Single mutations in a minibinder directed at a Roadblock/LC7 domain-containing protein

The target is a Roadblock/LC7 domain-containing protein from Halobacteriales.

Target sequence: MDETREEFVDELRSRVGPALRGVTIYDDGEYRSLYERDDVEGRYESADLRRLHRESLLGDGAREDAENVLRTGRLNVAIYAFDQAVLLQFPAEPGALFVHFDDEAVPLLAVVEQCSQWLER

Starting binder sequence: SMKQVEIDVVAKTGDKFLIVARSEGERADIVVKKIHPETGELKEILLIEFHGKDARERKNEKLVKIIHELMNYKN

Predicted starting complex, target first:
Amino acid sequence: MDETREEFVDELRSRVGPALRGVTIYDDGEYRSLYERDDVEGRYESADLRRLHRESLLGDGAREDAENVLRTGRLNVAIYAFDQAVLLQFPAEPGALFVHFDDEAVPLLAVVEQCSQWLER
Amino acid sequence: SMKQVEIDVVAKTGDKFLIVARSEGERADIVVKKIHPETGELKEILLIEFHGKDARERKNEKLVKIIHELMNYKN
């Protein structure tokens, strides 16, 4: 993992705390884990993320406004609510960023802004 | 300058929403649209406007609440 990715993960861990479950990127056709919490380590499967990636509104082309936002550098994120967890999906060309955390008081907008800013580099 | 964020929310029910939140100077707004599950057609269901020196902060506070409400949306 390169230095920039390590710094990004460290900052996310500081911001989200023990609620952070995982950080995964989709890069060059592969899903790569940047961070996994001990209790979920090895439990992320690329097939699950690939299905969400393919089925997401950001990935299926149903949203023309999303393309316009990407051209202007605006934030664009999909938030998936599960029974005890939240998943954030950020589209990026050619890849995507996935941030997964427990369903509790997380500084959501700060996390979204951090992720978007990192992807714009 | 205008700051805009676009957020998709997929509720626990599978219902899908688009939120567009904007701010510039002393103005801000939030628009929420529901996404038709078969056609992708957008239907506006909420518009909130904020005015004043604290517009951006009030918009951000309300935006968090809206996201949580949509995450727990029930038909």
């Amino acid at each position: 993992m390169d230095e920039t990715r390590e710094e990004f993960v460290d900052e996310l861990r500081s911001r989200v705390g023990p609620a952070l479950r995982g950080v995964t990127i989709y890069d060059d056709g592969e899903y790569r884990s940047l961070y996994e919490r001990d209790d979920v380590e090895g439990r992320y499967e690329s097939a699950d993320l690939r299905r969400l990636h393919r089925e997401s509104l950001l990935g299926d082309g149903a949203r023309e406004d999303a393309e316009n936002v990407l051209r202007t550098g605006r934030l664009n994120v999909a938030i998936y609510a599960f029974d005890q967890a939240v998943l954030l999906q950020f589209p990026a060309e050619p890849g995507a960023l996935f941030v997964h955390f427990d369903d509790e008081a997380v500084p959501l907008l700060a996390v979204v802004e951090q992720c978007s800013q990192w992807l714009e580099r | 300058s205008m700051k805009q964020v676009e957020i998709d929310v997929v509720a626990k029910t599978g219902d899908k929403f688009l939120i567009v939140a904007r701010s510039e100077g002393e103005r801000a707004d939030i628009v929420v649209k529901k996404i038709h599950p078969e056609t992708g057609e957008l239907k506006e269901i909420l518009l909130i406007e904020f005015h004043g020196k604290d517009a951006r902060e009030r918009k951000n506070e309300k935006l968090v609440k809206i996201i949580h409400e949509l995450m727990n949306y029930k038909n």

All structures and changes in binding described here are computed predictions, untested by experiment.

The first variant, V9I in the binder's first strand, leaves the modelled interface about the same. Valine only grazes target I79, whereas isoleucine packs against it, to no evident benefit. The starting design remains the current lead.

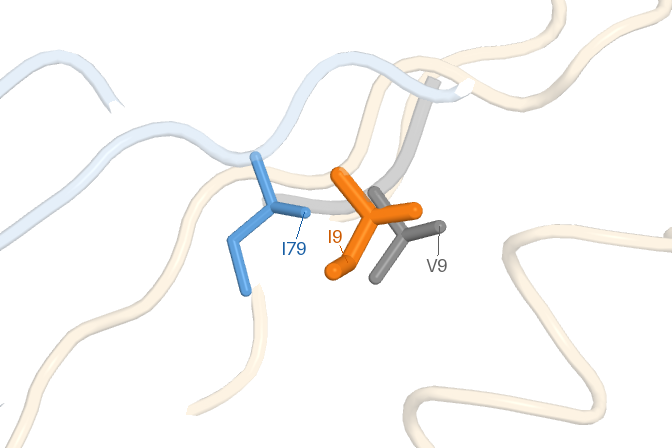
V9I beside target I79, with the old side chain in gray, the new one in orange and target residues in blue. Here and below, any dashes link polar atoms that lie close in one sampled model; the text counts only contacts that most of the models share.

A11L, further along that strand, has a strongly negative predicted effect. Alanine lightly touches target A81, and with leucine the binder cannot be placed reliably. The position may have little room for a larger side chain.

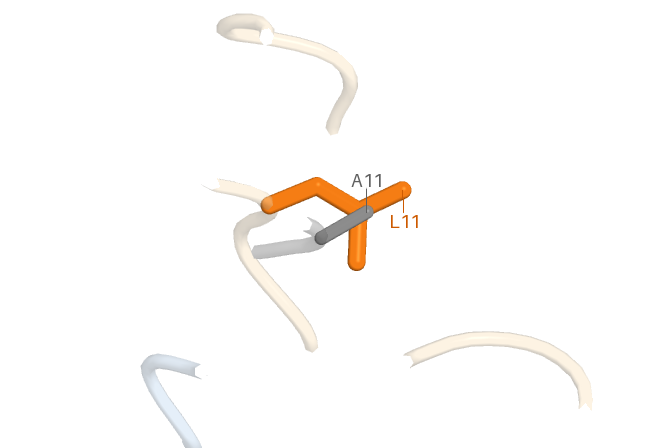
A11L, superimposed on the pose of the earlier design.

With I7S, also in the first strand, the modelled interface deteriorates. Isoleucine rests against target V77 and I79, while the serine variant has no dependable pose. A small polar group probably covers these hydrophobic residues poorly.

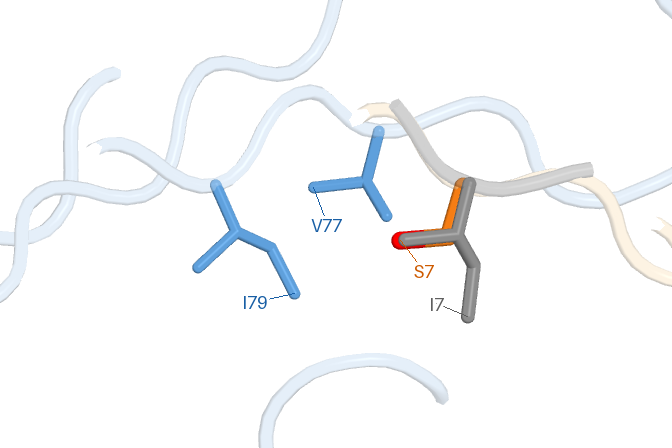
I7S overlaid on the earlier pose, with target V77 and I79.

The predicted effect of M71H, in the binder's helix, is strongly negative. Methionine contacts target I79 and A81; histidine leaves the binding mode uncertain. A rigid, polar ring plausibly suits this nonpolar surface less than a flexible chain does.

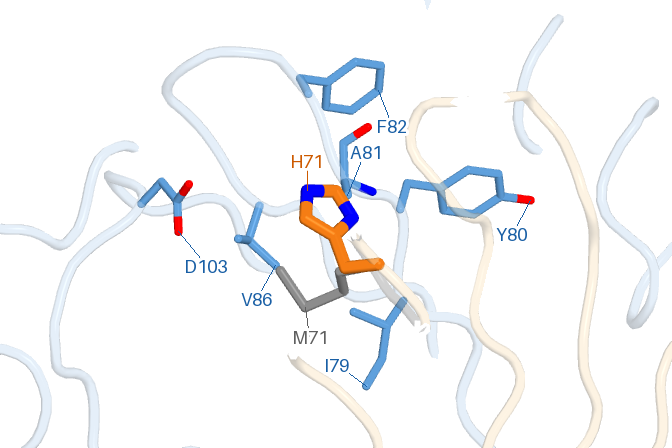
M71H overlaid on the earlier pose, with target residues including I79, A81 and V86.

One helical turn earlier, I67Y makes the modelled interface deteriorate sharply. Isoleucine lies against target I79 and L108, and no convincing complex emerges with tyrosine, which may be too bulky for the space between them.

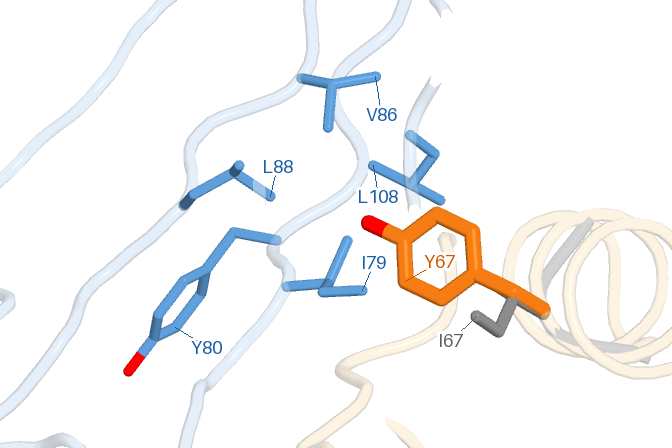
I67Y overlaid on the earlier pose, with target residues including I79, V86 and L108.

V64M, in the same helix, is predicted to be roughly neutral. Methionine keeps valine's contact with target L109 and also reaches L108, so extra nonpolar contact here seems to offer little by itself.

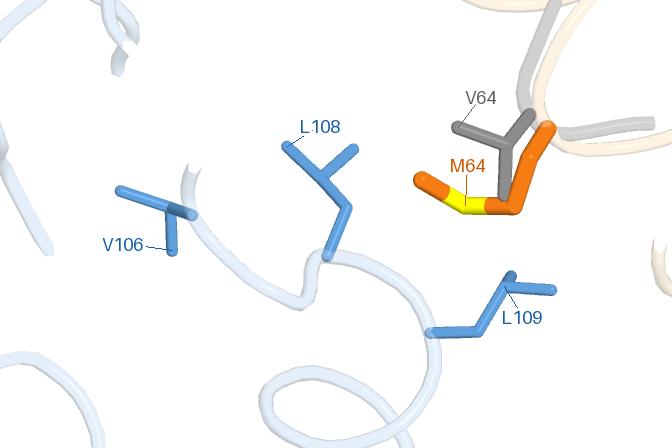
V64M with target V106, L108 and L109.

At the binder's N-terminus, S1P makes no appreciable difference to the modelled interface. Neither residue contacts the target consistently. Binder K16 and I35 lose their contacts with target L57, suggesting that these contribute little.

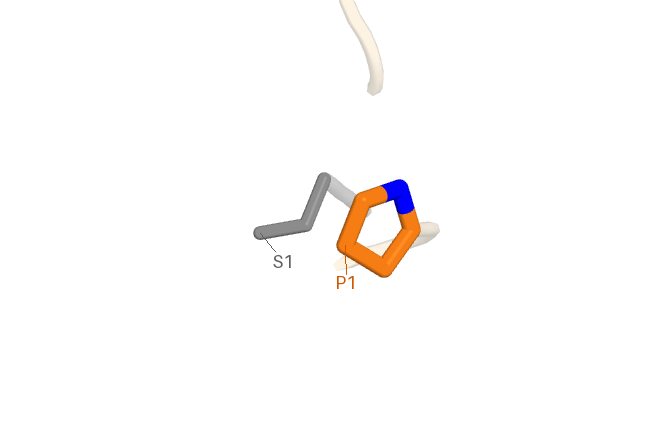
S1P, with no target residue near enough to be shown.

The predicted effect of Q4V, early in the first strand, is likewise negligible. Glutamine leans on target R74, whereas valine merely brushes L70 and T72. Elsewhere, binder K12 gains a contact with target D83, and binder I35 loses target L57.

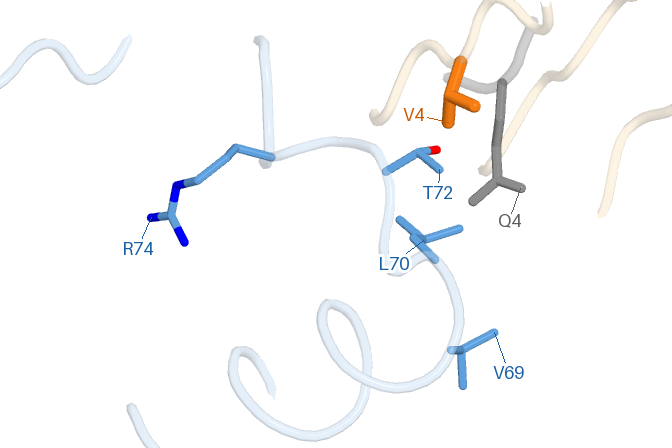
Q4V with target V69, L70, T72 and R74.

With D8L, in the middle of the first strand, the modelled interface improves greatly. Aspartate sits against target L57, L58 and A78; leucine packs against L75 and A78 and preserves the backbone hydrogen bonds to target V77 and I79. The likely advantage is that a hydrophobic side chain replaces a charge that is costly to shield from water among nonpolar residues.

Nearby contacts also rearrange. Binder V5 moves from target L75 to N76, binder E6 trades its backbone hydrogen bond with target L75 for packing against T72 and L75, and binder I35 leaves target L57. This variant becomes the current lead, and D8L is carried forward.

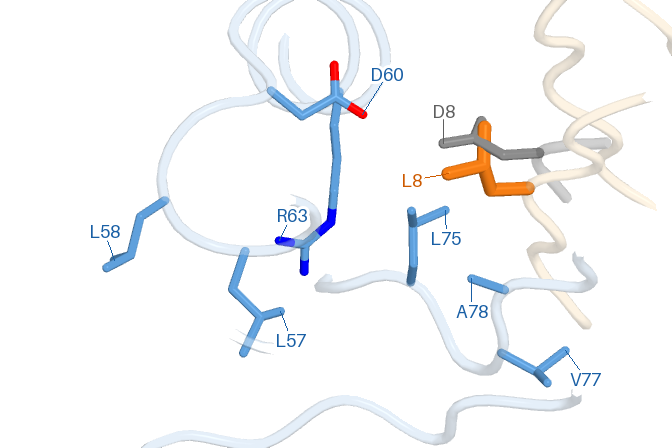
D8L with target residues including L57, L58, L75 and A78.

At the next strand position, V9F has a negative predicted effect. Phenylalanine engages target I79 more fully than valine does, but binder I67 loses target I79 and binder M71 loses target A81. Since isoleucine is tolerated here in the starting design, the larger ring may be crowding the binder's helix away from the target.

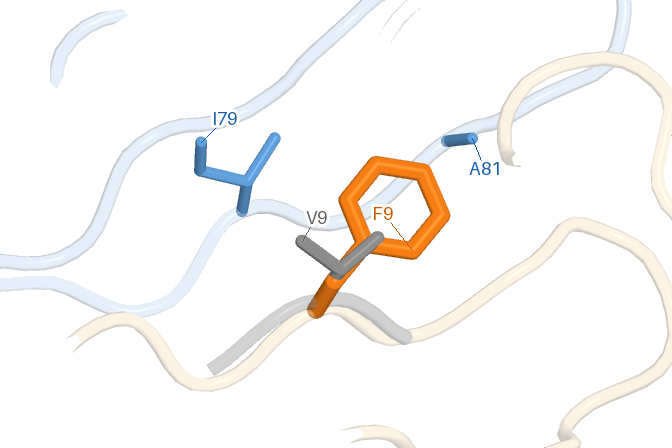
V9F with target I79 and A81.

V5E, in the same strand, causes the modelled interface to deteriorate. Valine's packing against target N76 dwindles to a marginal contact, and binder E6 shifts from target T72 to R74. Glutamate's weaker preference for strand geometry may contribute.

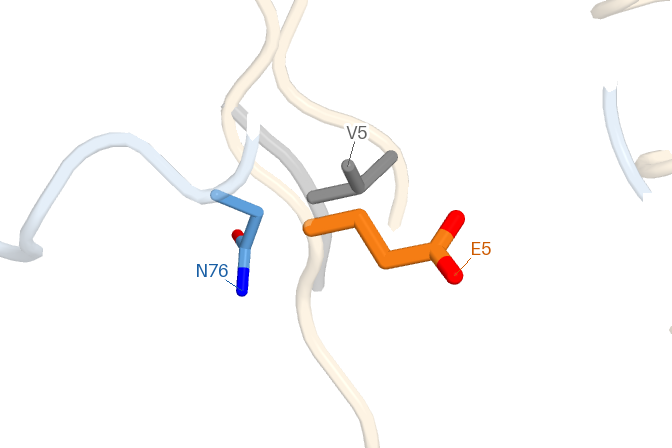
V5E with target N76.

For L8R, the predicted effect is strongly negative. Arginine retains the packing against target L75 and A78 and the backbone hydrogen bonds to V77 and I79, but the binder changes position. Binder E6 gains a backbone hydrogen bond with target V77, while binder V5 and L18 lose target N76 and L70, respectively. Together with the aspartate result, this suggests that the site prefers a nonpolar side chain to a charge of either sign.

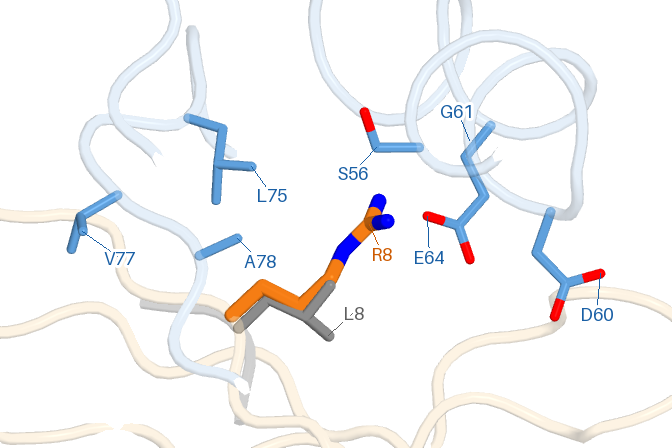
L8R with target residues including D60, E64, L75 and A78.

The modelled interface deteriorates severely with A11Y. In place of alanine's glancing contact with target A81, there is no well-defined bound arrangement. Tyrosine thus behaves like leucine, supporting the inference that this strand position needs to be small.

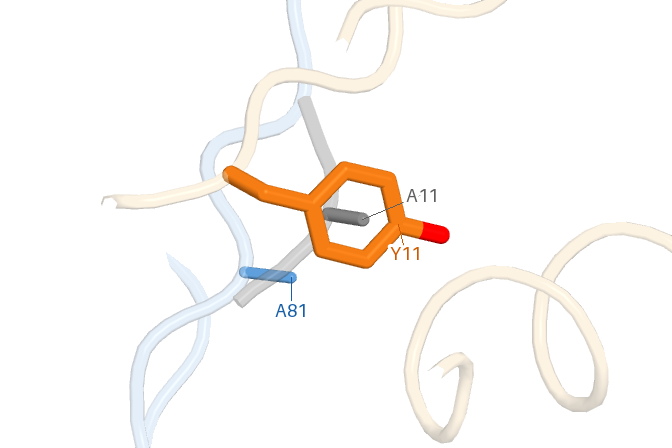
A11Y with target A81.

L63Y, in the binder's helix, also has a large negative predicted effect. Both side chains contact target L109, and the only contact lost is between binder E6 and target T72. These differences do not explain so large a change.

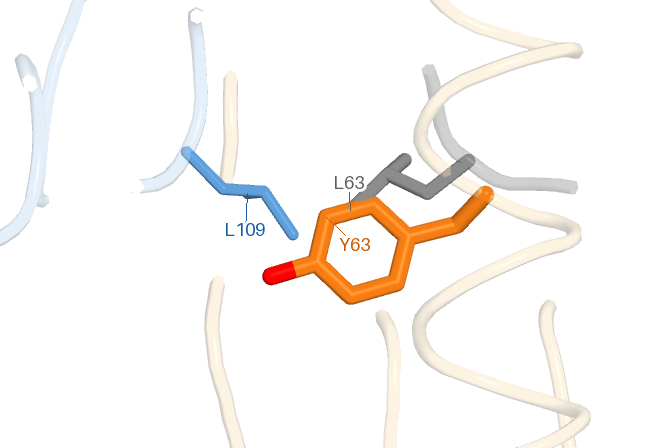
L63Y with target L109.

In the loop after the first strand, K12Y has a negative predicted effect. Lysine lies along target A81, F82 and D83 and forms a salt bridge with target D103. Tyrosine keeps only A81 and F82, so the positive charge appears to matter beside the two acidic residues.

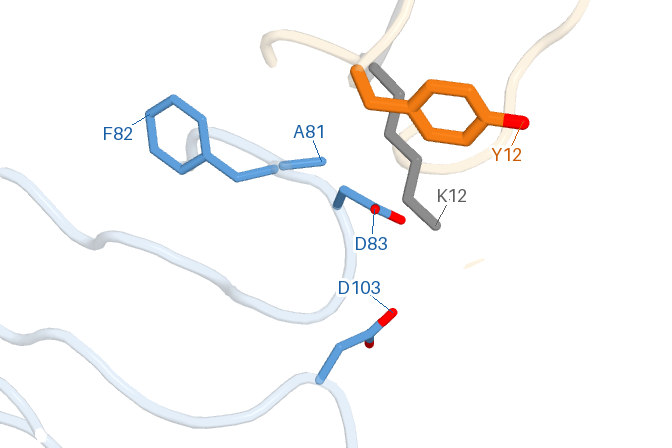
K12Y with target A81, F82, D83 and D103.

When K16Y is introduced in the second strand, the modelled interface deteriorates markedly. This lysine has no persistent target contact in the current lead, yet the tyrosine variant lacks a reliable pose. The contacts leave the cause unclear.

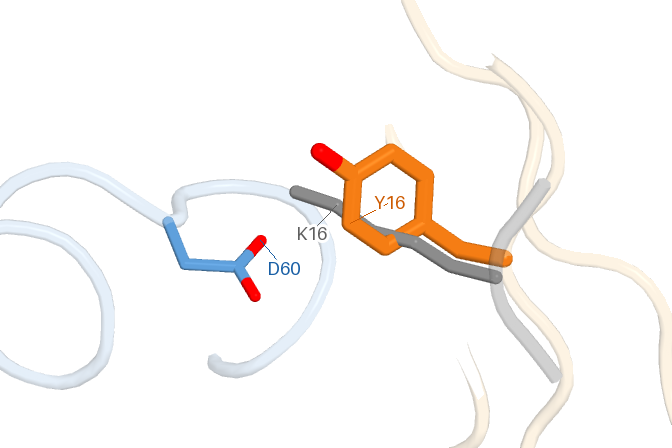
K16Y overlaid on the earlier pose, with target D60.

V64E, in the binder's helix, has a strongly positive predicted effect. Valine touches only target L109, whereas glutamate packs against both L108 and L109 and hydrogen bonds to their backbone. Binder H68 also takes over from I67 in contacting target L108. The two leucines begin a target helix, where free backbone amide groups are natural partners for a carboxylate. Methionine reaches the same residues without benefit, albeit in the starting background, so the hydrogen bonds are the likelier source of the gain. This variant becomes the current lead.

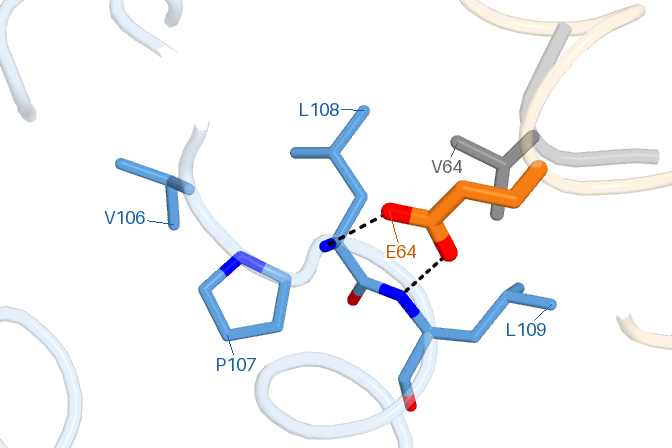
V64E with target V106, P107, L108 and L109.

The best design overall carries D8L and V64E. Its interface is modelled with confidence and is greatly improved over that of the starting design.

Final binder sequence: SMKQVEILVVAKTGDKFLIVARSEGERADIVVKKIHPETGELKEILLIEFHGKDARERKNEKLEKIIHELMNYKN

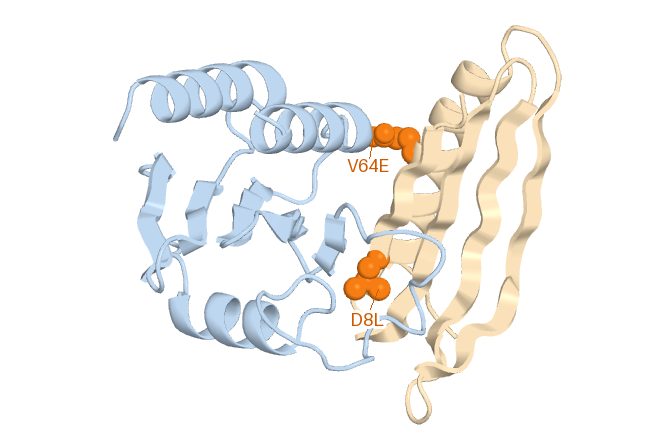
The final complex, with the target in pale blue, the binder in pale orange and the side chains introduced by D8L and V64E as orange spheres.

The predictions favor a binder whose first strand pairs with the target's, through backbone hydrogen bonds from binder E6, L8 and V10 to target N76, V77, I79 and A81. Along this strand they favor hydrophobic side chains at position 7, against target V77 and I79, and at position 8, against target L75 and A78. Valine is preferred to glutamate at position 5, valine or isoleucine suits position 9, and alanine suits position 11. In the following loop, lysine at position 12 supplies a positive charge for target D103.

On the binder's helix, the predictions favor glutamate at position 64 to meet the backbone of target L108 and L109, with nonpolar L63, I67 and M71 covering target L109, I79, A81 and V86. They disfavor a small polar residue at binder position 7, either charge at position 8, bulk at position 11, and the aromatic replacements tried at positions 9, 12, 16, 63, 67 and 71.